Interviewer: The target is a DUF192 domain-containing protein from Actinomycetota: MGEQINSRPRRFRDQPRAEVWGRRVPVAQSRRARLLGLALLDRRIAGAGLLLPGCRSVHTFGMRFPLDLVFLDCNLRAVSLRRAVPPGRVAFERRAQAVLELPVGETTPHGGP

The starting nanobody, numbered sequentially along its chain, is: EVQLVESGGGLVQPGGSLRLSCAASGRTSSIIAMAWFRQAPGQEREFVAGINWRGNLKLYADSVRGRFTNSRDNSKNTLYLQMNSLRAEDTAVYYCAAKGKGRNIYGIGPEYFDYWGQGTLVTVSS

Co-folded model of the target and the binder:
């Protein structure tokens, strides 16, 4: 029974938060959060996305929905954007310092506070 | 050489507010991000809040989200931490830290920070 009344899954309860590109997303700091990412979550409880610091590669195994993958450099610039990556894939970008995972439909950098 | 000096610590009642300042001097052009850490007795230093020099990446520990706000005044090379709704568990020595060019701006562990201040004590007590 995985009902989530608030907008943050239990997997990220104690994880840091980032404000990036007008989004408030958890930061995957723990080993569990980094390995699982958004895997096995229903789209409606996955929230606005996930920031994976220190990553140049990510996978979508165990995902229940596609992701936009934003590979970010040291200036918070997207050096690669992989749209609507289906479950069961691996993506890599050597220039990245982090990856921002966005559930499909959450690609705009604009958003109010 | 970058030097960081914290100020604004003190004694405050639960529910109160404090504003910490961190003045940076020296080779400040090399700084790409700054952060606040805190350390309570017998605990490891923990990340509290961070901000990159552009101000478009802000990071917060979950325990302070919604209560603490990081901000910078680039004209004064000063980092601020506005702490609201303070609780007893916020009692700690607060350290300002900065990372130089070459560091990963998304990293929040102490190992990502090159420069540290002396600390300022915040006590939240009745």
């Amino acid at each position: 029974m995985g009902e989530q009344i608030n907008s943050r899954p239990r997997r990220f309860r104690d994880q840091p938060r980032a404000e990036v590109w007008g989004r408030r997303v958890p930061v995957a700091q723990s080993r569990r959060a980094r390995l699982l990412g958004l895997a096995l979550l229903d789209r409606r409880i996955a929230g606005a996305g996930l920031l994976l610091p220190g990553c140049r590669s990510v996978h979508t195994f165990g995902m229940r929905f596609p992701l936009d993958l934003v590979f970010l450099d040291c200036n918070l610039r997207a050096v690669s954007l992989r749209r609507a990556v289906p479950p069961g894939r691996v993506a890599f970008e050597r220039r990245a310092q982090a990856v921002l995972e966005l559930p499909v439909g959450e690609t705009t950098p604009h958003g109010g506070p | 050489e970058v030097q960081l000096v914290e100020s604004g610590g003190g004694l405050v009642q639960p529910g109160g507010s404090l504003r910490l300042s961190c003045a940076a001097s020296g080779r400040t052009s090399s700084i790409i991000a700054m952060a606040w850490f805190r350390q309570a007795p017998g605990q490891e230093r923990e990340f509290v809040a961070g901000i990159n020099w552009r101000g478009n990446l802000k990071l917060y520990a979950d325990s302070v989200r919604g209560r603490f706000t990081n901000s910078r005044d680039n004209s004064k090379n000063t980092l601020y931490l506005q702490m609201n709704s303070l609780r007893a568990e916020d009692t700690a020595v607060y350290y300002c830290a900065a990372k130089g060019k070459g560091r990963n701006i998304y990293g929040i562990g102490p190992e990502y920070f090159d420069y540290w201040g002396q600390g300022t004590l915040v006590t939240v007590s009745s």

Designer: All structures and binding effects here are computed rather than measured, so they may be mistaken.

Interviewer: The first mutation is Tyr112→Asp in the binder's CDR3, where the tyrosine has no steady target contact. What happens?

Designer: Predicted binding improves, and this mutant becomes the incumbent, the design that further mutations build on. The aspartate makes no steady contact either, so the contacts don't explain the gain.

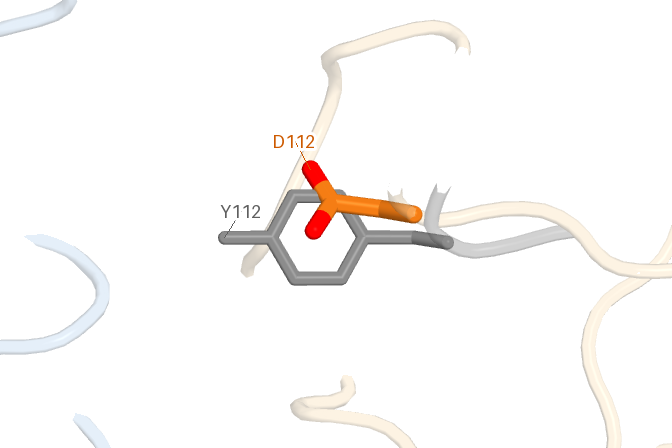
Tyr112→Asp, with the old side chain gray and the new one orange; target residues, blue in close-ups, are too distant to appear. Throughout, dashed lines are the polar contacts of just the one model drawn; a bond that most other predictions lack is treated as absent in the text.

Interviewer: In CDR2, Asn56 rests against the target's Leu76. What about Asn56→Leu?

Designer: Predicted binding drops sharply. The leucine still touches Leu76, so the cause is unclear, though this position may prefer a polar side chain.

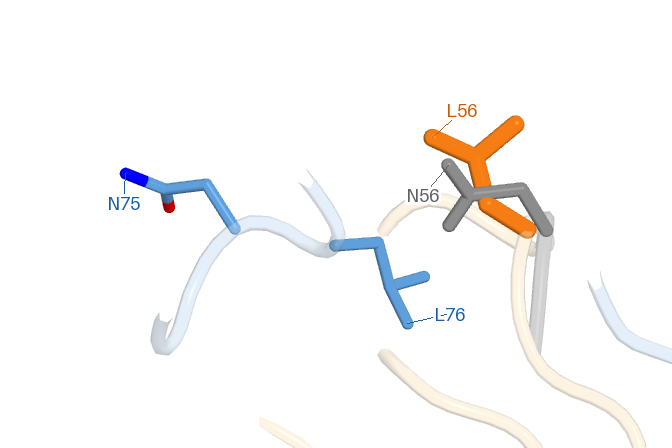
Asn56→Leu beside target Asn75 and Leu76.

Interviewer: And Asn52→Tyr, at a CDR2 residue that only grazes target Leu76?

Designer: That greatly reduces predicted binding, and the mutant has no reliable placement on the target. There may be too little room for an aromatic ring.

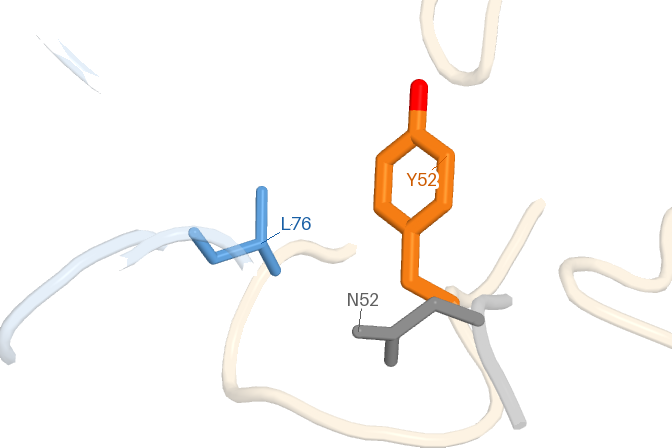
Asn52→Tyr with target Leu76.

Interviewer: CDR3's Tyr106 sits among target Leu51, Pro53, Leu72, Leu76, Gln97 and Ala98, and hydrogen-bonds to the backbone of target Asp73. How does Tyr106→Asp fare?

Designer: Predicted binding falls steeply, with no dependable pose. Aspartate probably cannot fill this largely hydrophobic pocket, and burying its charge would be costly.

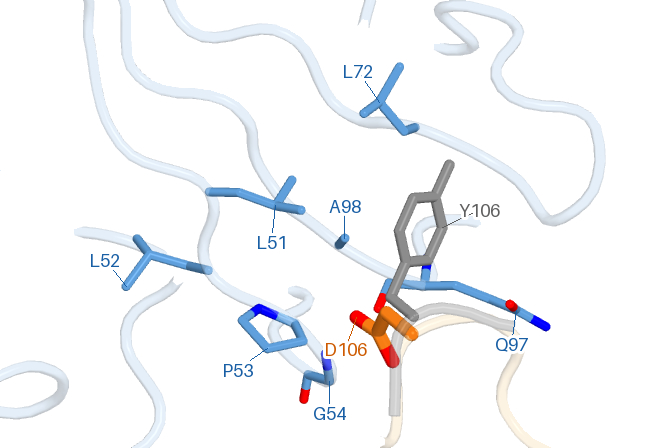
Tyr106→Asp laid onto the earlier pose, among target Leu51, Pro53, Leu72, Gln97 and Ala98.

Interviewer: Leu57 in CDR2 lies against target Val20 and Leu76. What does Leu57→Asn do?

Designer: It reduces predicted binding severely and leaves the pose uncertain. Asparagine is similar in size but polar, which suggests that these two target residues need a hydrophobic partner.

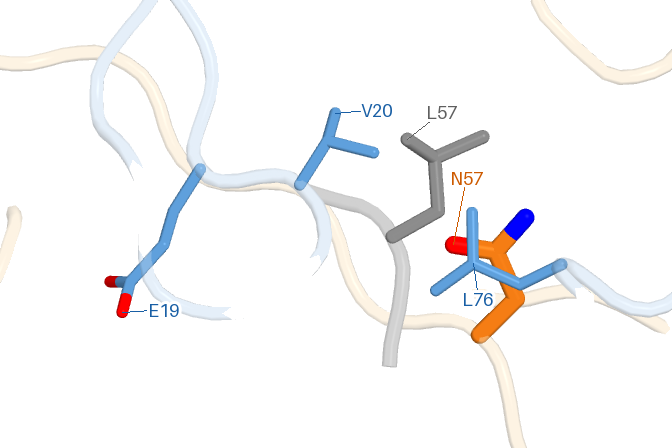
Leu57→Asn near target Glu19, Val20 and Leu76.

Interviewer: In CDR3, Asn104 touches target Gln97 and hydrogen-bonds to its backbone. Its neighbour Ile105 touches target Cys74 and bonds to Gln97 through its own backbone. What about Asn104→Phe with Ile105→Pro?

Designer: Predicted binding is much reduced. Phe104 lies on target Pro53 and Gly54, and Pro105 still meets Cys74, but both hydrogen bonds disappear. The binder's Tyr106 also loses target Leu51 and Leu72. Neither a phenyl ring nor proline's backbone nitrogen can donate a hydrogen bond, so either mutation could be responsible.

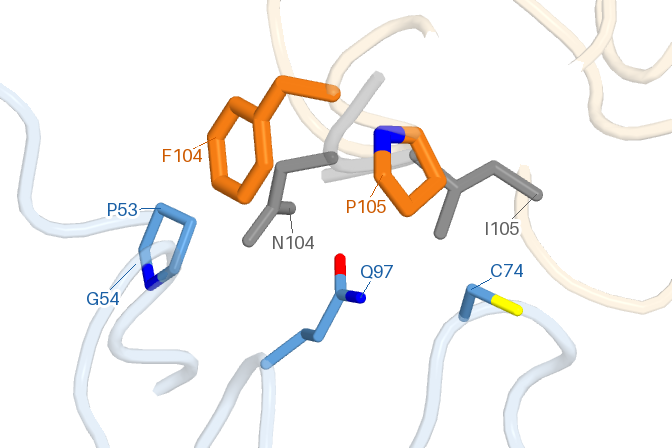
Asn104→Phe and Ile105→Pro with target Pro53, Gly54, Cys74 and Gln97.

Interviewer: In CDR2, Arg54 sits near the like-charged target Arg77, while Lys58 touches target Glu19 and pairs with it backbone to backbone. What comes of Arg54→Lys plus Lys58→Leu?

Designer: Predicted binding is essentially unchanged, so the incumbent stays. Lys54 keeps the positive charge near Arg77, and Leu58 keeps both Glu19 contacts, probably because backbone pairing depends little on the side chain.

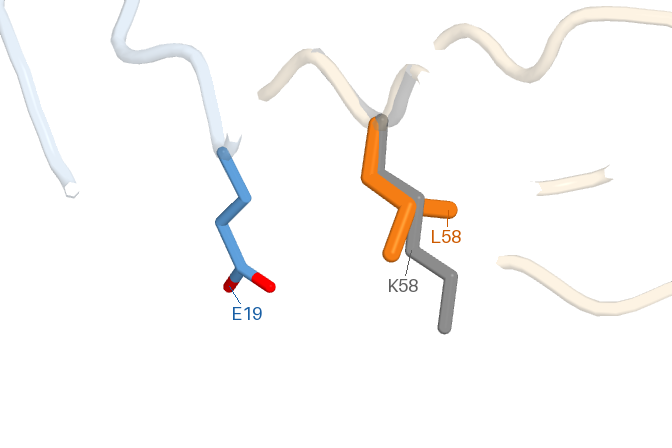
Lys58→Leu beside target Glu19.

Interviewer: Leu59 in CDR2 touches target Ala18. What happens with Leu59→Phe?

Designer: Predicted binding is improved, and Phe59 joins Asp112 in the incumbent. The ring keeps Ala18 and reaches target Val27 and Leu51, while the binder's Tyr60 gains contact with target Glu19. The larger side chain seems to cover a hydrophobic patch more fully.

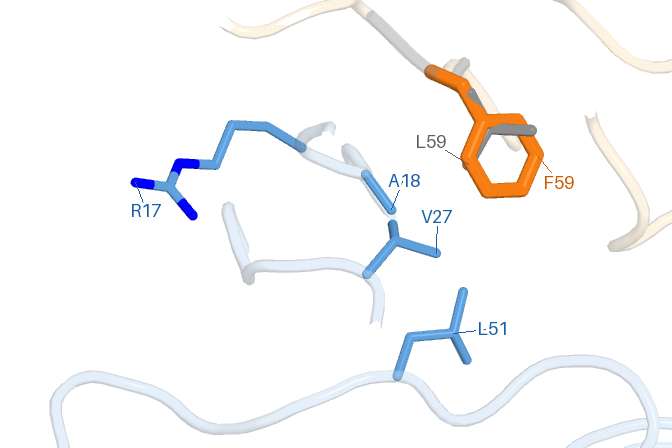
Leu59→Phe with target Arg17, Ala18, Val27 and Leu51.

Interviewer: Suppose that ring on Ala18, Val27 and Leu51 reverts, Phe59→Leu, alongside Ser29→Phe at a CDR1 position with no steady target contact?

Designer: The loss in predicted binding is large, and no trustworthy pose emerges. Reverting presumably gives up the extra packing, but the previous incumbent docks with Leu59, so Phe29 probably does harm too. The contacts don't show how.

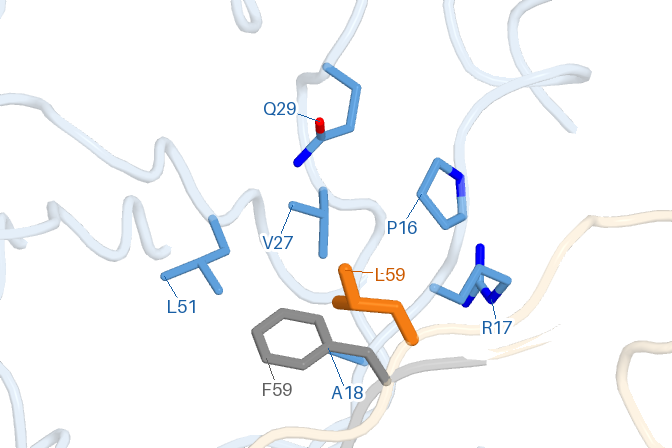
Phe59→Leu amid target residues including Ala18, Val27 and Leu51.

Interviewer: In the incumbent, Arg54 just brushes target Asn75, and CDR3's Arg103 just brushes target Gln97. What about Arg54→Tyr with Arg103→Tyr?

Designer: Together they reduce predicted binding heavily. Tyr54 settles against target Asn75 and Arg77, while Tyr103 finds no steady partner. The binder's Asp62 loses its salt bridge to target Arg17, and Ile105 loses target Cys74 and Gln97. Those losses may outweigh the new packing, but neither mutation can be singled out.

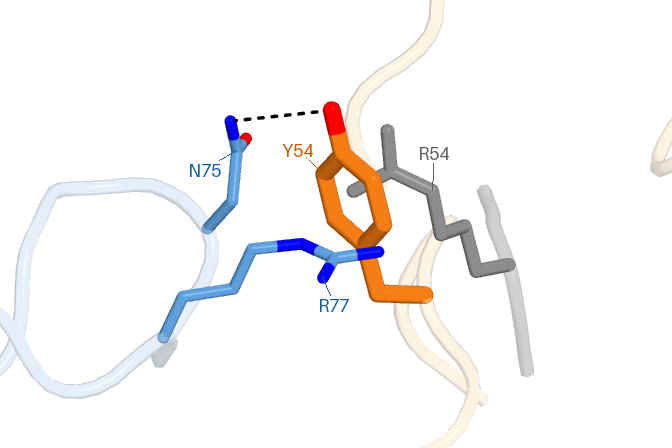
Arg54→Tyr with target Asn75 and Arg77.

Interviewer: Next is Asn56→Asp, at the binder position touching target Leu76, with Gly107→Gln, where CDR3 has no steady contact. The result?

Designer: Predicted binding improves, and both mutations enter the incumbent. Asp56 stays on Leu76, and Gln107 lightly touches target Pro53 and Gly54. The binder's Tyr106 gains a hydrogen bond to Leu76's backbone, although Ile105 loses target Cys74 and Gln97. A better-seated tyrosine may explain the gain, but the two mutations' contributions can't be separated.

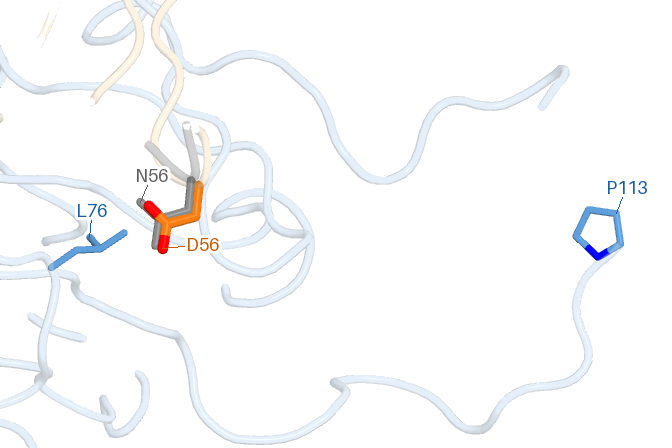
Asn56→Asp with target Leu76 and Pro113.

Interviewer: The binder's Arg54 now hydrogen-bonds to the backbone of target Asn75. What does Arg54→Met do?

Designer: Predicted binding holds about level, and the incumbent remains. Methionine has no steady target contact, so that hydrogen bond appears to contribute little overall.

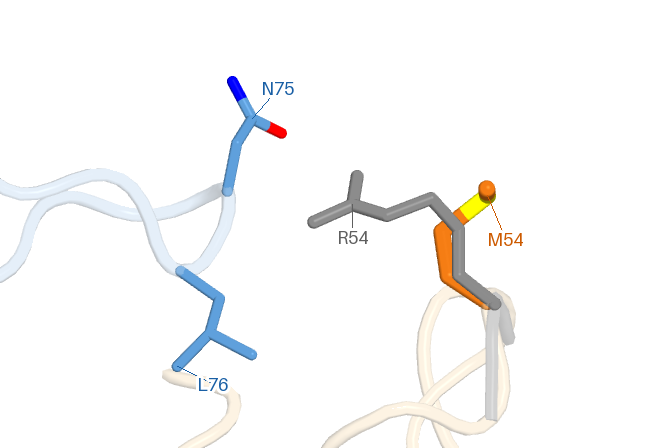
Arg54→Met near target Asn75 and Leu76.

Interviewer: The binder's Tyr106 fills its pocket and bonds to the backbones of target Asp73 and Leu76, while Gln107 skims target Pro53 and Gly54. How about Tyr106→Phe with Gln107→Gly?

Designer: Predicted binding is reduced. Phe106 keeps the packing but, lacking the hydroxyl, loses both hydrogen bonds. Gly107 has no steady contact, and the binder's Ile105 regains target Cys74 and Gln97. The missing hydroxyl is a plausible cause, though removing the glutamine may also matter.

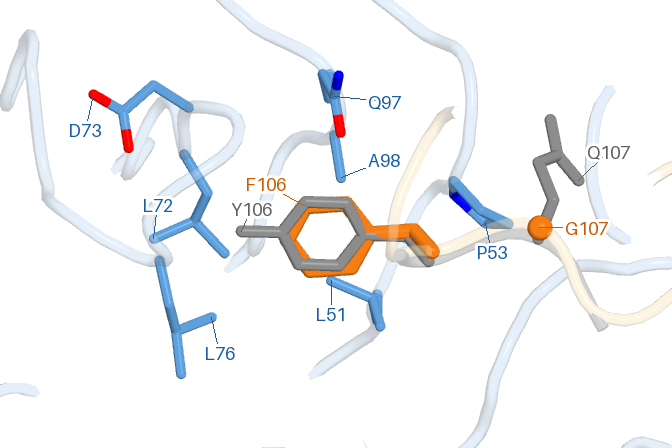
Tyr106→Phe and Gln107→Gly among target residues including Pro53, Leu72, Asp73 and Leu76.

Interviewer: And Lys58→Arg, where the binder's backbone pairs with target Glu19?

Designer: There is no appreciable change in predicted binding, so Lys58 stays. Arginine preserves the backbone bond, as leucine does, again suggesting that the side chain is secondary.

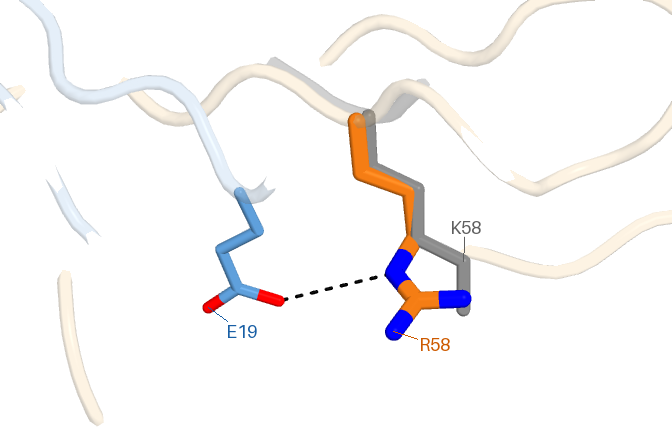
Lys58→Arg beside target Glu19.

Interviewer: The binder's Asn104 still touches target Gln97 and bonds to its backbone. What follows from Asn104→Gln?

Designer: A large reduction in predicted binding. Gln104 has no steady contact, the binder's Asp62 loses its salt bridge to target Arg8, and Tyr106 loses target Leu51. The amide is the same, so one extra methylene probably spoils its placement.

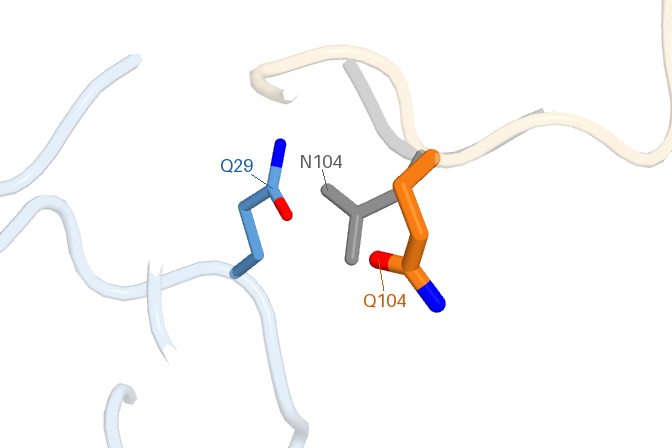
Asn104→Gln with target Gln29, the old binder laid onto the new pose.

Interviewer: What about Asn104→Tyr, starting from those same contacts with target Gln97?

Designer: Predicted binding is far weaker. The pose shifts, with Tyr104 lying against target Arg17 and Arg24 and hydrogen-bonding to the latter, and the salt bridge to target Arg8 is lost. The ring probably cannot fit where asparagine does.

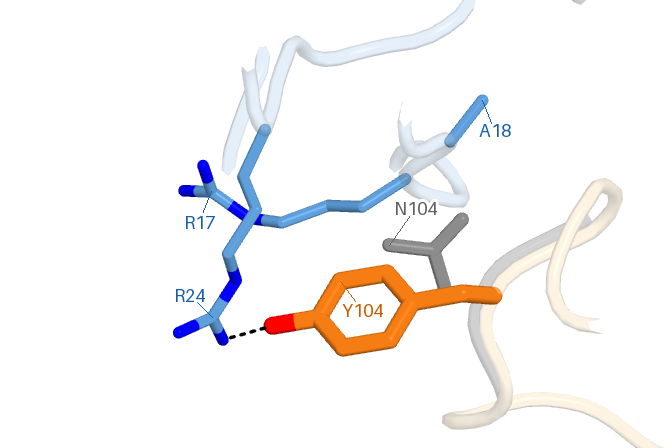
Asn104→Tyr with target Arg17, Ala18 and Arg24, the old binder laid onto the new pose.

Interviewer: Which design comes out best overall?

Designer: The incumbent carrying Asn56→Asp, Leu59→Phe, Gly107→Gln and Tyr112→Asp. Its predicted binding is greatly improved over the start, and its interface is modelled with confidence: EVQLVESGGGLVQPGGSLRLSCAASGRTSSIIAMAWFRQAPGQEREFVAGINWRGDLKFYADSVRGRFTNSRDNSKNTLYLQMNSLRAEDTAVYYCAAKGKGRNIYQIGPEDFDYWGQGTLVTVSS

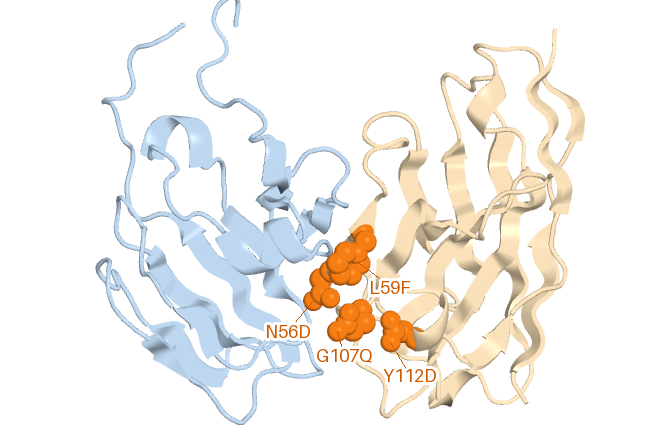
The final complex, with the target pale blue, the binder pale orange and the mutated side chains as orange spheres.

Interviewer: So what does this target want from a binder?

Designer: In CDR3, the predictions favor tyrosine at 106, with its ring in the hydrophobic pocket and hydrogen bonds to the backbones of target Asp73 and Leu76. They also favor the short amide of Asn104 against target Gln97.

In CDR2, they favor hydrophobic Leu57 on target Val20 and Leu76, aromatic Phe59 across target Ala18, Val27 and Leu51, and a small polar or acidic residue at 56. Binder positions 58 and 60 pair through their backbones with target Glu19 and Arg17, and the binder's Asp62 forms a salt bridge with target Arg8.

Binder positions 54 and 58 tolerate some variation. Asp112 and the Asp56 and Gln107 pair are worth keeping, though their roles are less clear. The predictions argue against aspartate at 106, a polar residue at 57, leucine at 56, larger side chains at 104, and bulky rings at 52 and probably 29.